Interviewer: The target is large ribosomal subunit protein uL22 from Deltaproteobacteria: MEASATLRNIRISAKKMGPVLKLVRGRSLNQALAQLRFTPRKGAKILQKVMESARANAFEKQIDVDNLKVKTVFVNKGPTMFRIMTRQRGMAHRIQKRMSHVTVVLED

The starting nanobody, numbered sequentially like the target, is: DVQLQESGGGLVQAGGSLRLSCAASGSTFDIWAMGWWRQAPGKEREFVARISNDGVTVLADSVKGRFTISIDSAENTLALQMNRLKPEDTAVYYCFALGYRVYWGQGTQVTVSS

This is the structural model for those sequences.
């Protein structure tokens, strides 16, 4: 039995998200959540939220949530947002804002 | 720990409405979602609805359009508004909370007569 959750359009680059994902791969859900709660990174809070959503989805399917482990976790590059910053004599300048989609799959 | 106290169950005619409440007390800071399950006699439990601490709600397909879940953060009280009730909604309704562990209420009987 599997349960998954995805958060889309998160304001973090896939590059910054990757190292956080490594903290939870192959771990039980409870170990992963405990570690994320004490990891002071933006990506850790994001991943915690996705994992909690996946746990709730598992609970709805009547899966025993106390025995879940992280089967798969990955990040995909989302759309790149651009902000226009006008400088000197109306010259337009773009600032890139990268976004990501984070997916967690839990299994019993 | 967390204690959940349900109220608002009872007997109602088909087509009627009921509002269930679930008061949470104790160490509630760890809770990130609350909701309702139900169990009819001789049947497996089934999910009814949940609401997360960010306000996102999920309802089972069987109750979408008829039930609404909400939380009163001032009263720390979960509510389930049940409209257009059907005999098949007859069950014991259990409040649950998802935190460090799963917490359950004692259940409240809802009976819908035809």

Designer: Every structure here, and every gain or loss in binding, is computed rather than measured.

Interviewer: The first candidate is R50V, in the binder's CDR2. What does R50 touch, and how does binding shift, if at all?

Designer: The starting design has no reliable pose, so R50 has no known partner. Predicted binding shifts downward. The variant lacks a reliable pose too, leaving the drop unexplained.

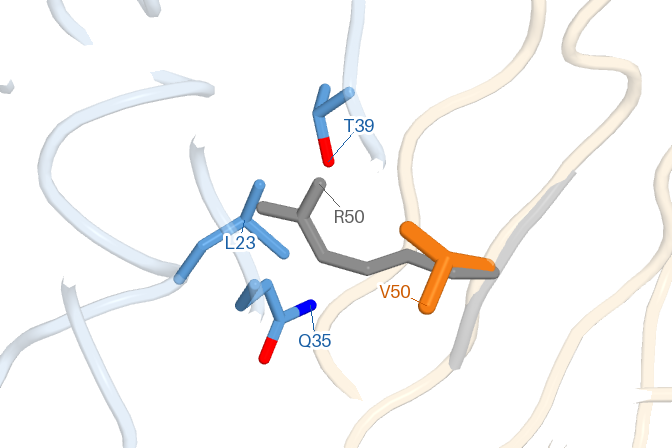
R50V near target L23, Q35 and T39, with the old binder overlaid on the new pose, the old side chain gray, the new orange and target residues blue. The close-ups each come from a single predicted structure, whose polar contacts are dashed; the description keeps to bonds found in a majority of the models.

Interviewer: Would Y100N, at a CDR3 tyrosine with no established contacts, bind less well than the starting design?

Designer: Yes, less well, by prediction. Neither version docks convincingly, so no contact accounts for it.

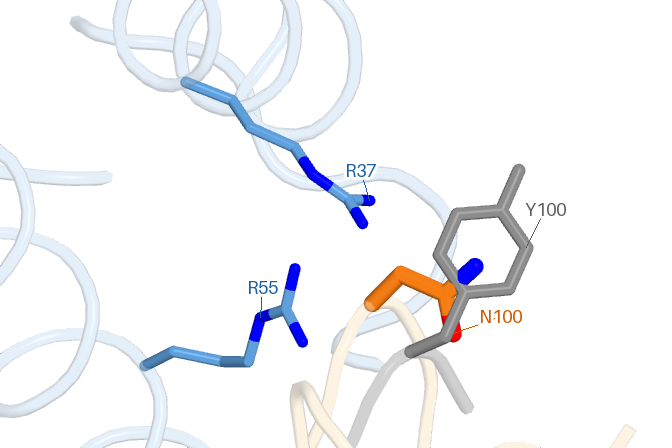
Y100N with target R37 and R55.

Interviewer: Predict the consequence of G99T, at the neighboring glycine, also without known partners.

Designer: Probably weaker engagement. The pose stays uncertain, though a branched threonine might restrict the loop.

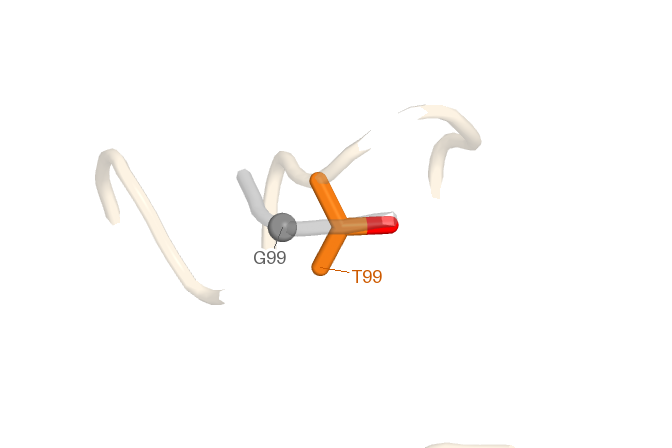
G99T, with no target residue close enough to draw.

Interviewer: Good or bad for binding: R50G, removing that unplaced arginine's side chain?

Designer: Bad, in the model, with no dependable pose to say why. We keep the starting sequence.

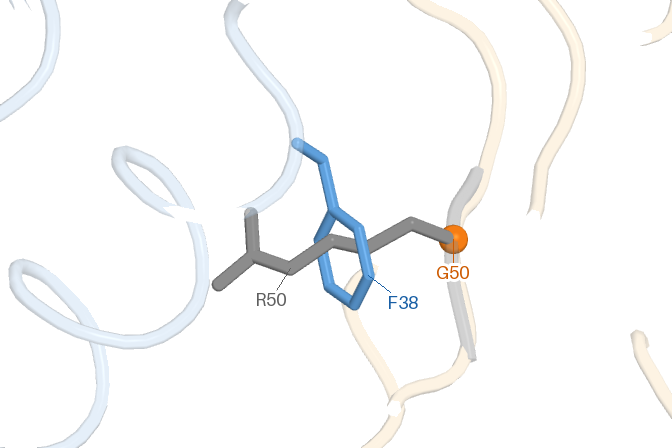
R50G near target F38, with the old binder overlaid on the new pose.

Interviewer: W32S/V56S changes CDR1 and CDR2 residues with no assigned contacts. How does binding shift?

Designer: Sharply upward, the prediction says, and a credible pose appears. S32 sits against target E52 and hydrogen-bonds to target R55, while S56 makes no lasting contact. A small polar residue may suit this charged helix better than tryptophan, but neither substitution is tested alone. This becomes the working design.

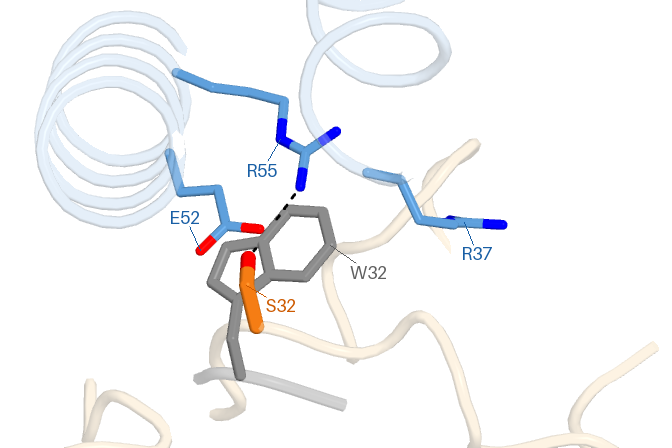
W32S with target R37, E52 and R55.

Interviewer: In CDR3, L98 rests on target A56 and F59. Would L98V bind less well than the working design?

Designer: Yes, far less well, as modelled, and the pose becomes unreliable. Valine is shorter and branches earlier, so it probably cannot fill this hydrophobic spot.

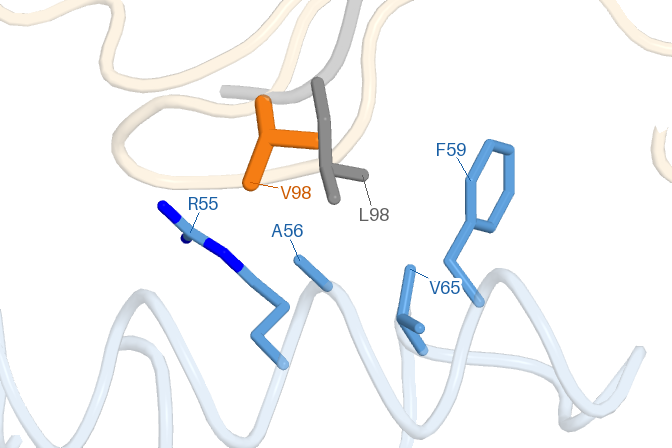
L98V with target R55, A56, F59 and V65.

Interviewer: Y100 now lies against target N30. Predict the consequence of Y100N in this background.

Designer: Probably stronger engagement. N100 keeps that contact and adds a backbone hydrogen bond to target N30, while binder L98 reaches target V65. Shedding the ring may let the loop settle closer. The same substitution lost ground in the starting design, so context matters. We carry it forward.

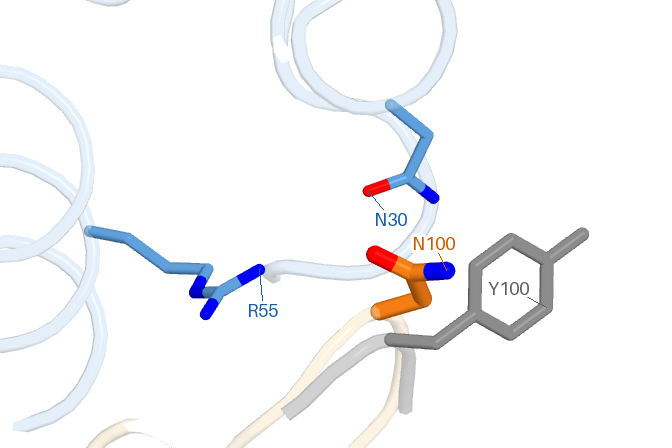
Y100N with target N30 and R55.

Interviewer: D30, in CDR1, grazes target R55, and G99 makes a backbone hydrogen bond to it. Good or bad: D30S/G99F?

Designer: Very bad, computationally, with no trustworthy pose left. Phenylalanine may crowd the close backbone approach that glycine allows, though D30S could contribute.

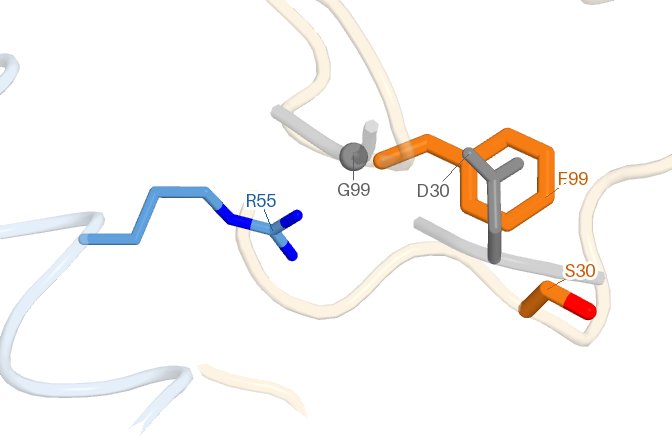
D30S/G99F with target R55.

Interviewer: L98 contacts target R55, A56, F59 and V65, beside G99's bond to R55. How does binding shift with L98F/G99W?

Designer: Steeply downward, by prediction, and the binder no longer docks convincingly. Adjacent aromatic rings probably overfill the space, but their effects cannot be separated.

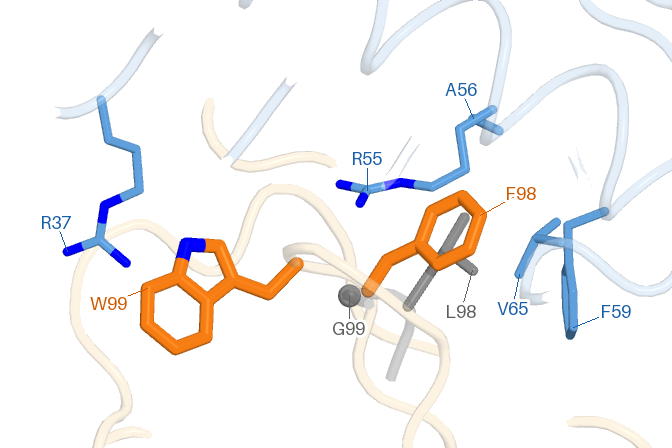
L98F/G99W with target R37, R55, A56, F59 and V65.

Interviewer: N100 touches target N30 and has that backbone bond. Would N100F bind less well?

Designer: Yes, it is expected to. F100 lies against target N30 and L33, but the hydrogen bond goes, as does binder L98's contact with target V65. Tyrosine lacked these too, suggesting that a ring here displaces the loop.

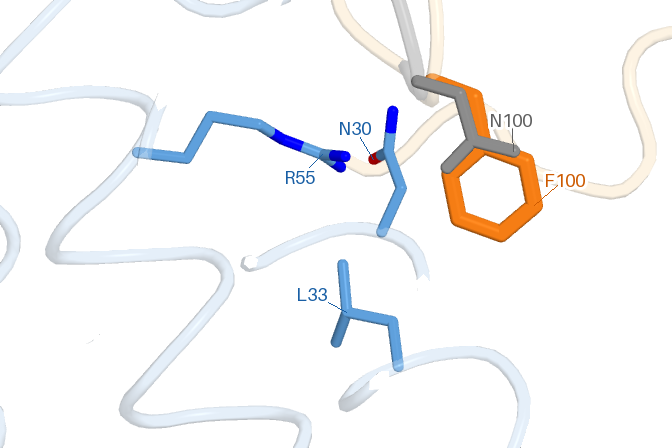
N100F with target N30, L33 and R55.

Interviewer: A33, in CDR1, has no persistent contact. Predict the consequence of A33H.

Designer: Probably stronger engagement. H33 settles against target E52 and A56, and binder R50 gains a hydrogen bond to the target's A56 backbone. The flat, polar ring seems to fill a gap that alanine leaves beside the acidic side chain. It joins the working design.

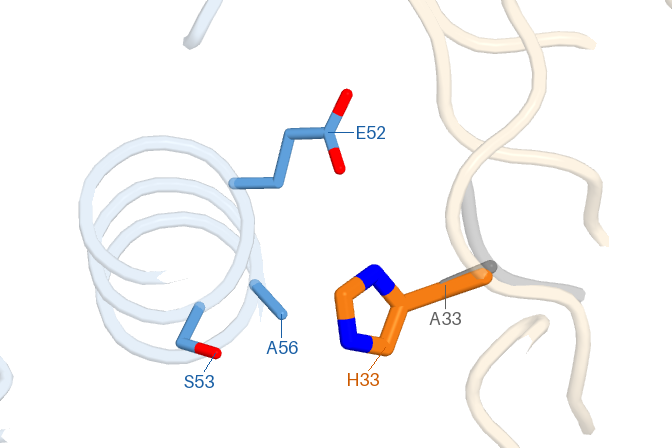
A33H with target E52, S53 and A56.

Interviewer: L98 still sits among target R55, A56, F59 and V65, and R101, also in CDR3, brushes target D66. Good or bad: L98S/R101V?

Designer: Very bad, in the model, and the pose becomes uncertain. Losing leucine's hydrophobic bulk is a plausible cause, although removing a positive charge near target D66 may also count.

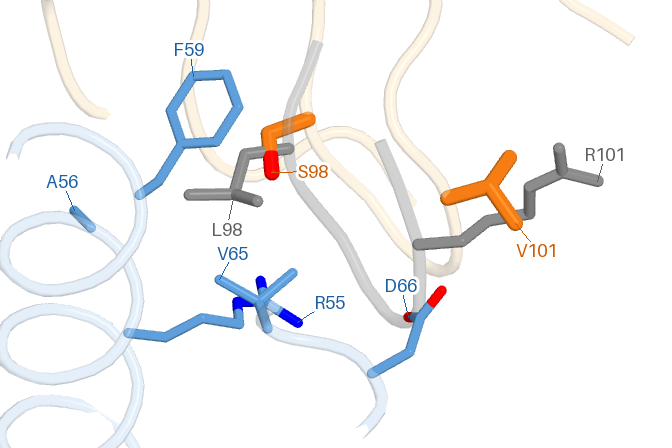
L98S/R101V with target R55, A56, F59, V65 and D66.

Interviewer: H33 leans on target E52 and A56. How does binding shift with H33N?

Designer: Predicted binding shifts downward. N33 only skims those residues, and binder R50 loses its bond to the target backbone. Asparagine is polar but apparently too small to replace the ring.

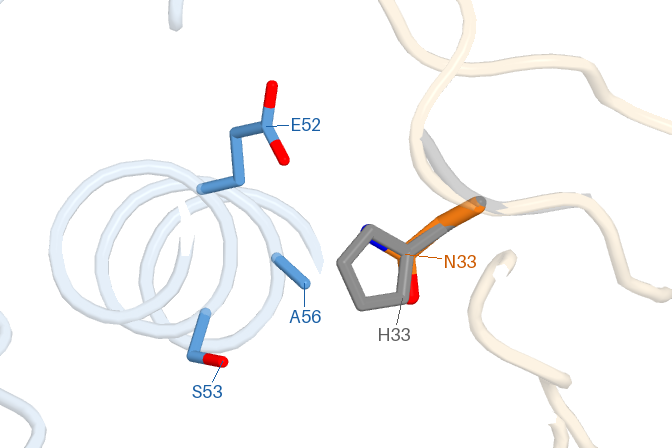
H33N with target E52, S53 and A56.

Interviewer: Would H33I, replacing the same ring against target E52 and A56, bind less well than the working design?

Designer: Yes, much less well, as computed. I33 touches target A56 but not E52, and binder R50's bond to the backbone again disappears. A branched, nonpolar side chain probably suits neither the shape nor the nearby charge.

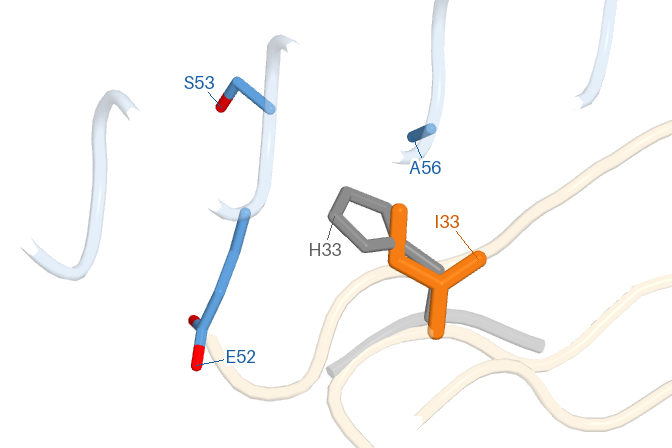
H33I with target E52, S53 and A56.

Interviewer: D30 now lightly touches target R37 and R55. Predict the consequence of D30Y.

Designer: Probably no real change in engagement. Y30 rests on target R37, and binder V102 gains a backbone hydrogen bond to target D66. However, L98 loses its packing on target R55, and N100 its packing on target N30. The trade seems even, and D30 stays.

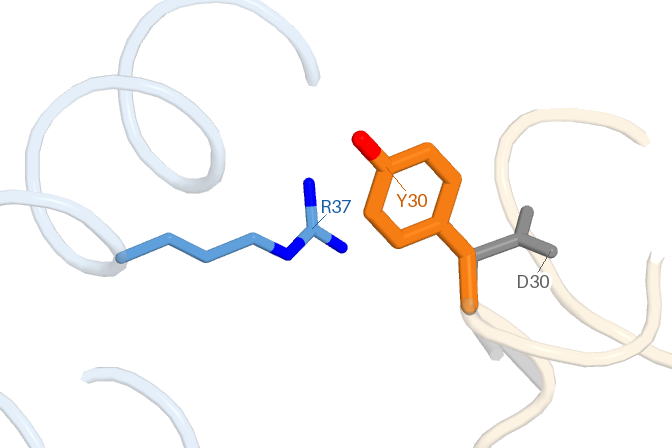
D30Y with target R37.

Interviewer: F96, in CDR3, meets target F59, while L98 contacts target R55, A56, F59 and V65. Good or bad: F96Y/L98F?

Designer: Very bad, by prediction. Y96 still meets target F59, but F98 misses target A56. Binder R45 gains a backbone hydrogen bond to target Q62, and binder D54 packs against target K49. Yet binder R50, G99 and N100 lose their hydrogen bonds to target A56, R55 and N30, respectively. The extra bulk may push the binder out of register, with either substitution potentially responsible.

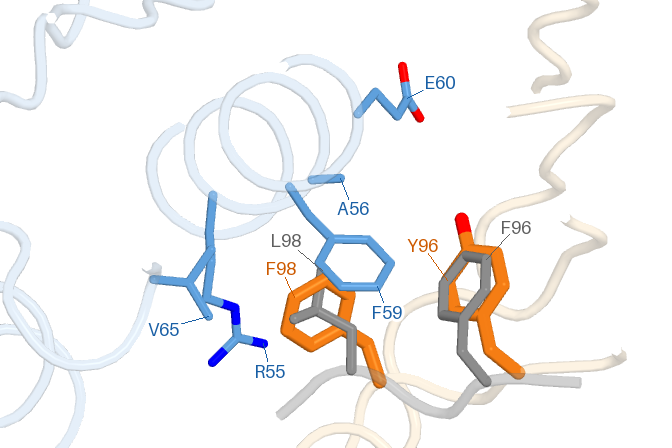
F96Y/L98F with target R55, A56, F59, E60 and V65.

Interviewer: How does binding shift with L98W alone, at that leucine among target R55, A56, F59 and V65?

Designer: Far downward, in the model, leaving no convincing pose. With valine seemingly too short and tryptophan too large, fit appears to matter as much as hydrophobicity.

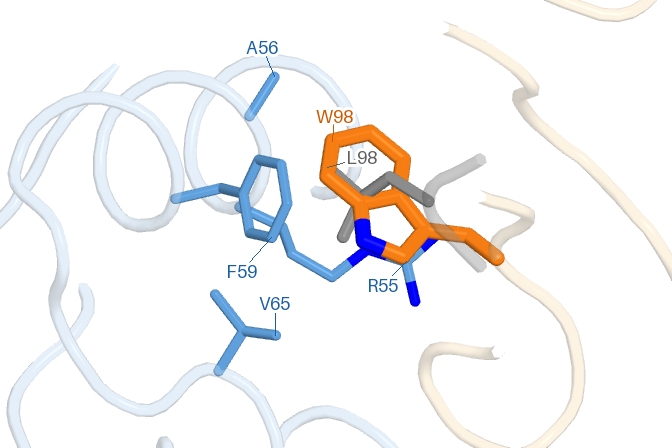
L98W with target R55, A56, F59 and V65.

Interviewer: Would F96M, replacing the ring against target F59, bind less well?

Designer: Yes, less well, as predicted. M96 still touches target F59, but binder L98 no longer does. The rigid ring may organize this cluster better than flexible methionine.

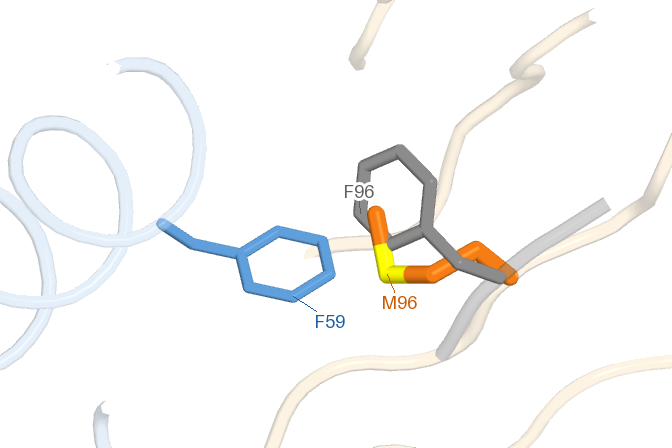
F96M with target F59.

Interviewer: Which design comes out best overall?

Designer: The one carrying W32S/A33H/V56S/Y100N, with a confidently modelled interface and far better predicted binding than the start: DVQLQESGGGLVQAGGSLRLSCAASGSTFDISHMGWWRQAPGKEREFVARISNDGSTVLADSVKGRFTISIDSAENTLALQMNRLKPEDTAVYYCFALGNRVYWGQGTQVTVSS

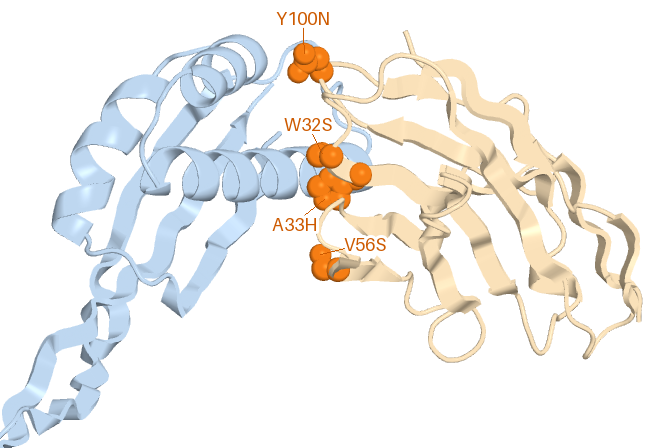
The final complex, with the target pale blue, the binder pale orange and side chains that differ from the start as orange spheres.

Interviewer: What does this target want from a binder?

Designer: The predictions favor a snug hydrophobic cluster around target F59, made by binder F96, L98, V102 and framework W37 and W104. Leucine at 98 also reaches target R55, A56 and V65, and phenylalanine is preferred to methionine at 96.

Around that cluster, they favor polar residues on the binder: serine at 32 for target E52 and R55, histidine at 33 for target E52 and A56, and glycine at 99 and asparagine at 100 for backbone bonds to target R55 and N30. Binder R50 hydrogen-bonds to target A56 and N57 and forms a salt bridge with target E60, while binder D54 pairs with target K49. At the edges, binder F29 meets target R37, F47 meets target E60, and R45 bonds to target Q62.

Position 30 tolerates tyrosine without gain. The predictions argue against resizing L98, putting aromatic rings at 100, or exchanging H33 for asparagine or isoleucine. They also discourage enlarging G99 or replacing R50, though that evidence comes from paired substitutions or uncertain poses.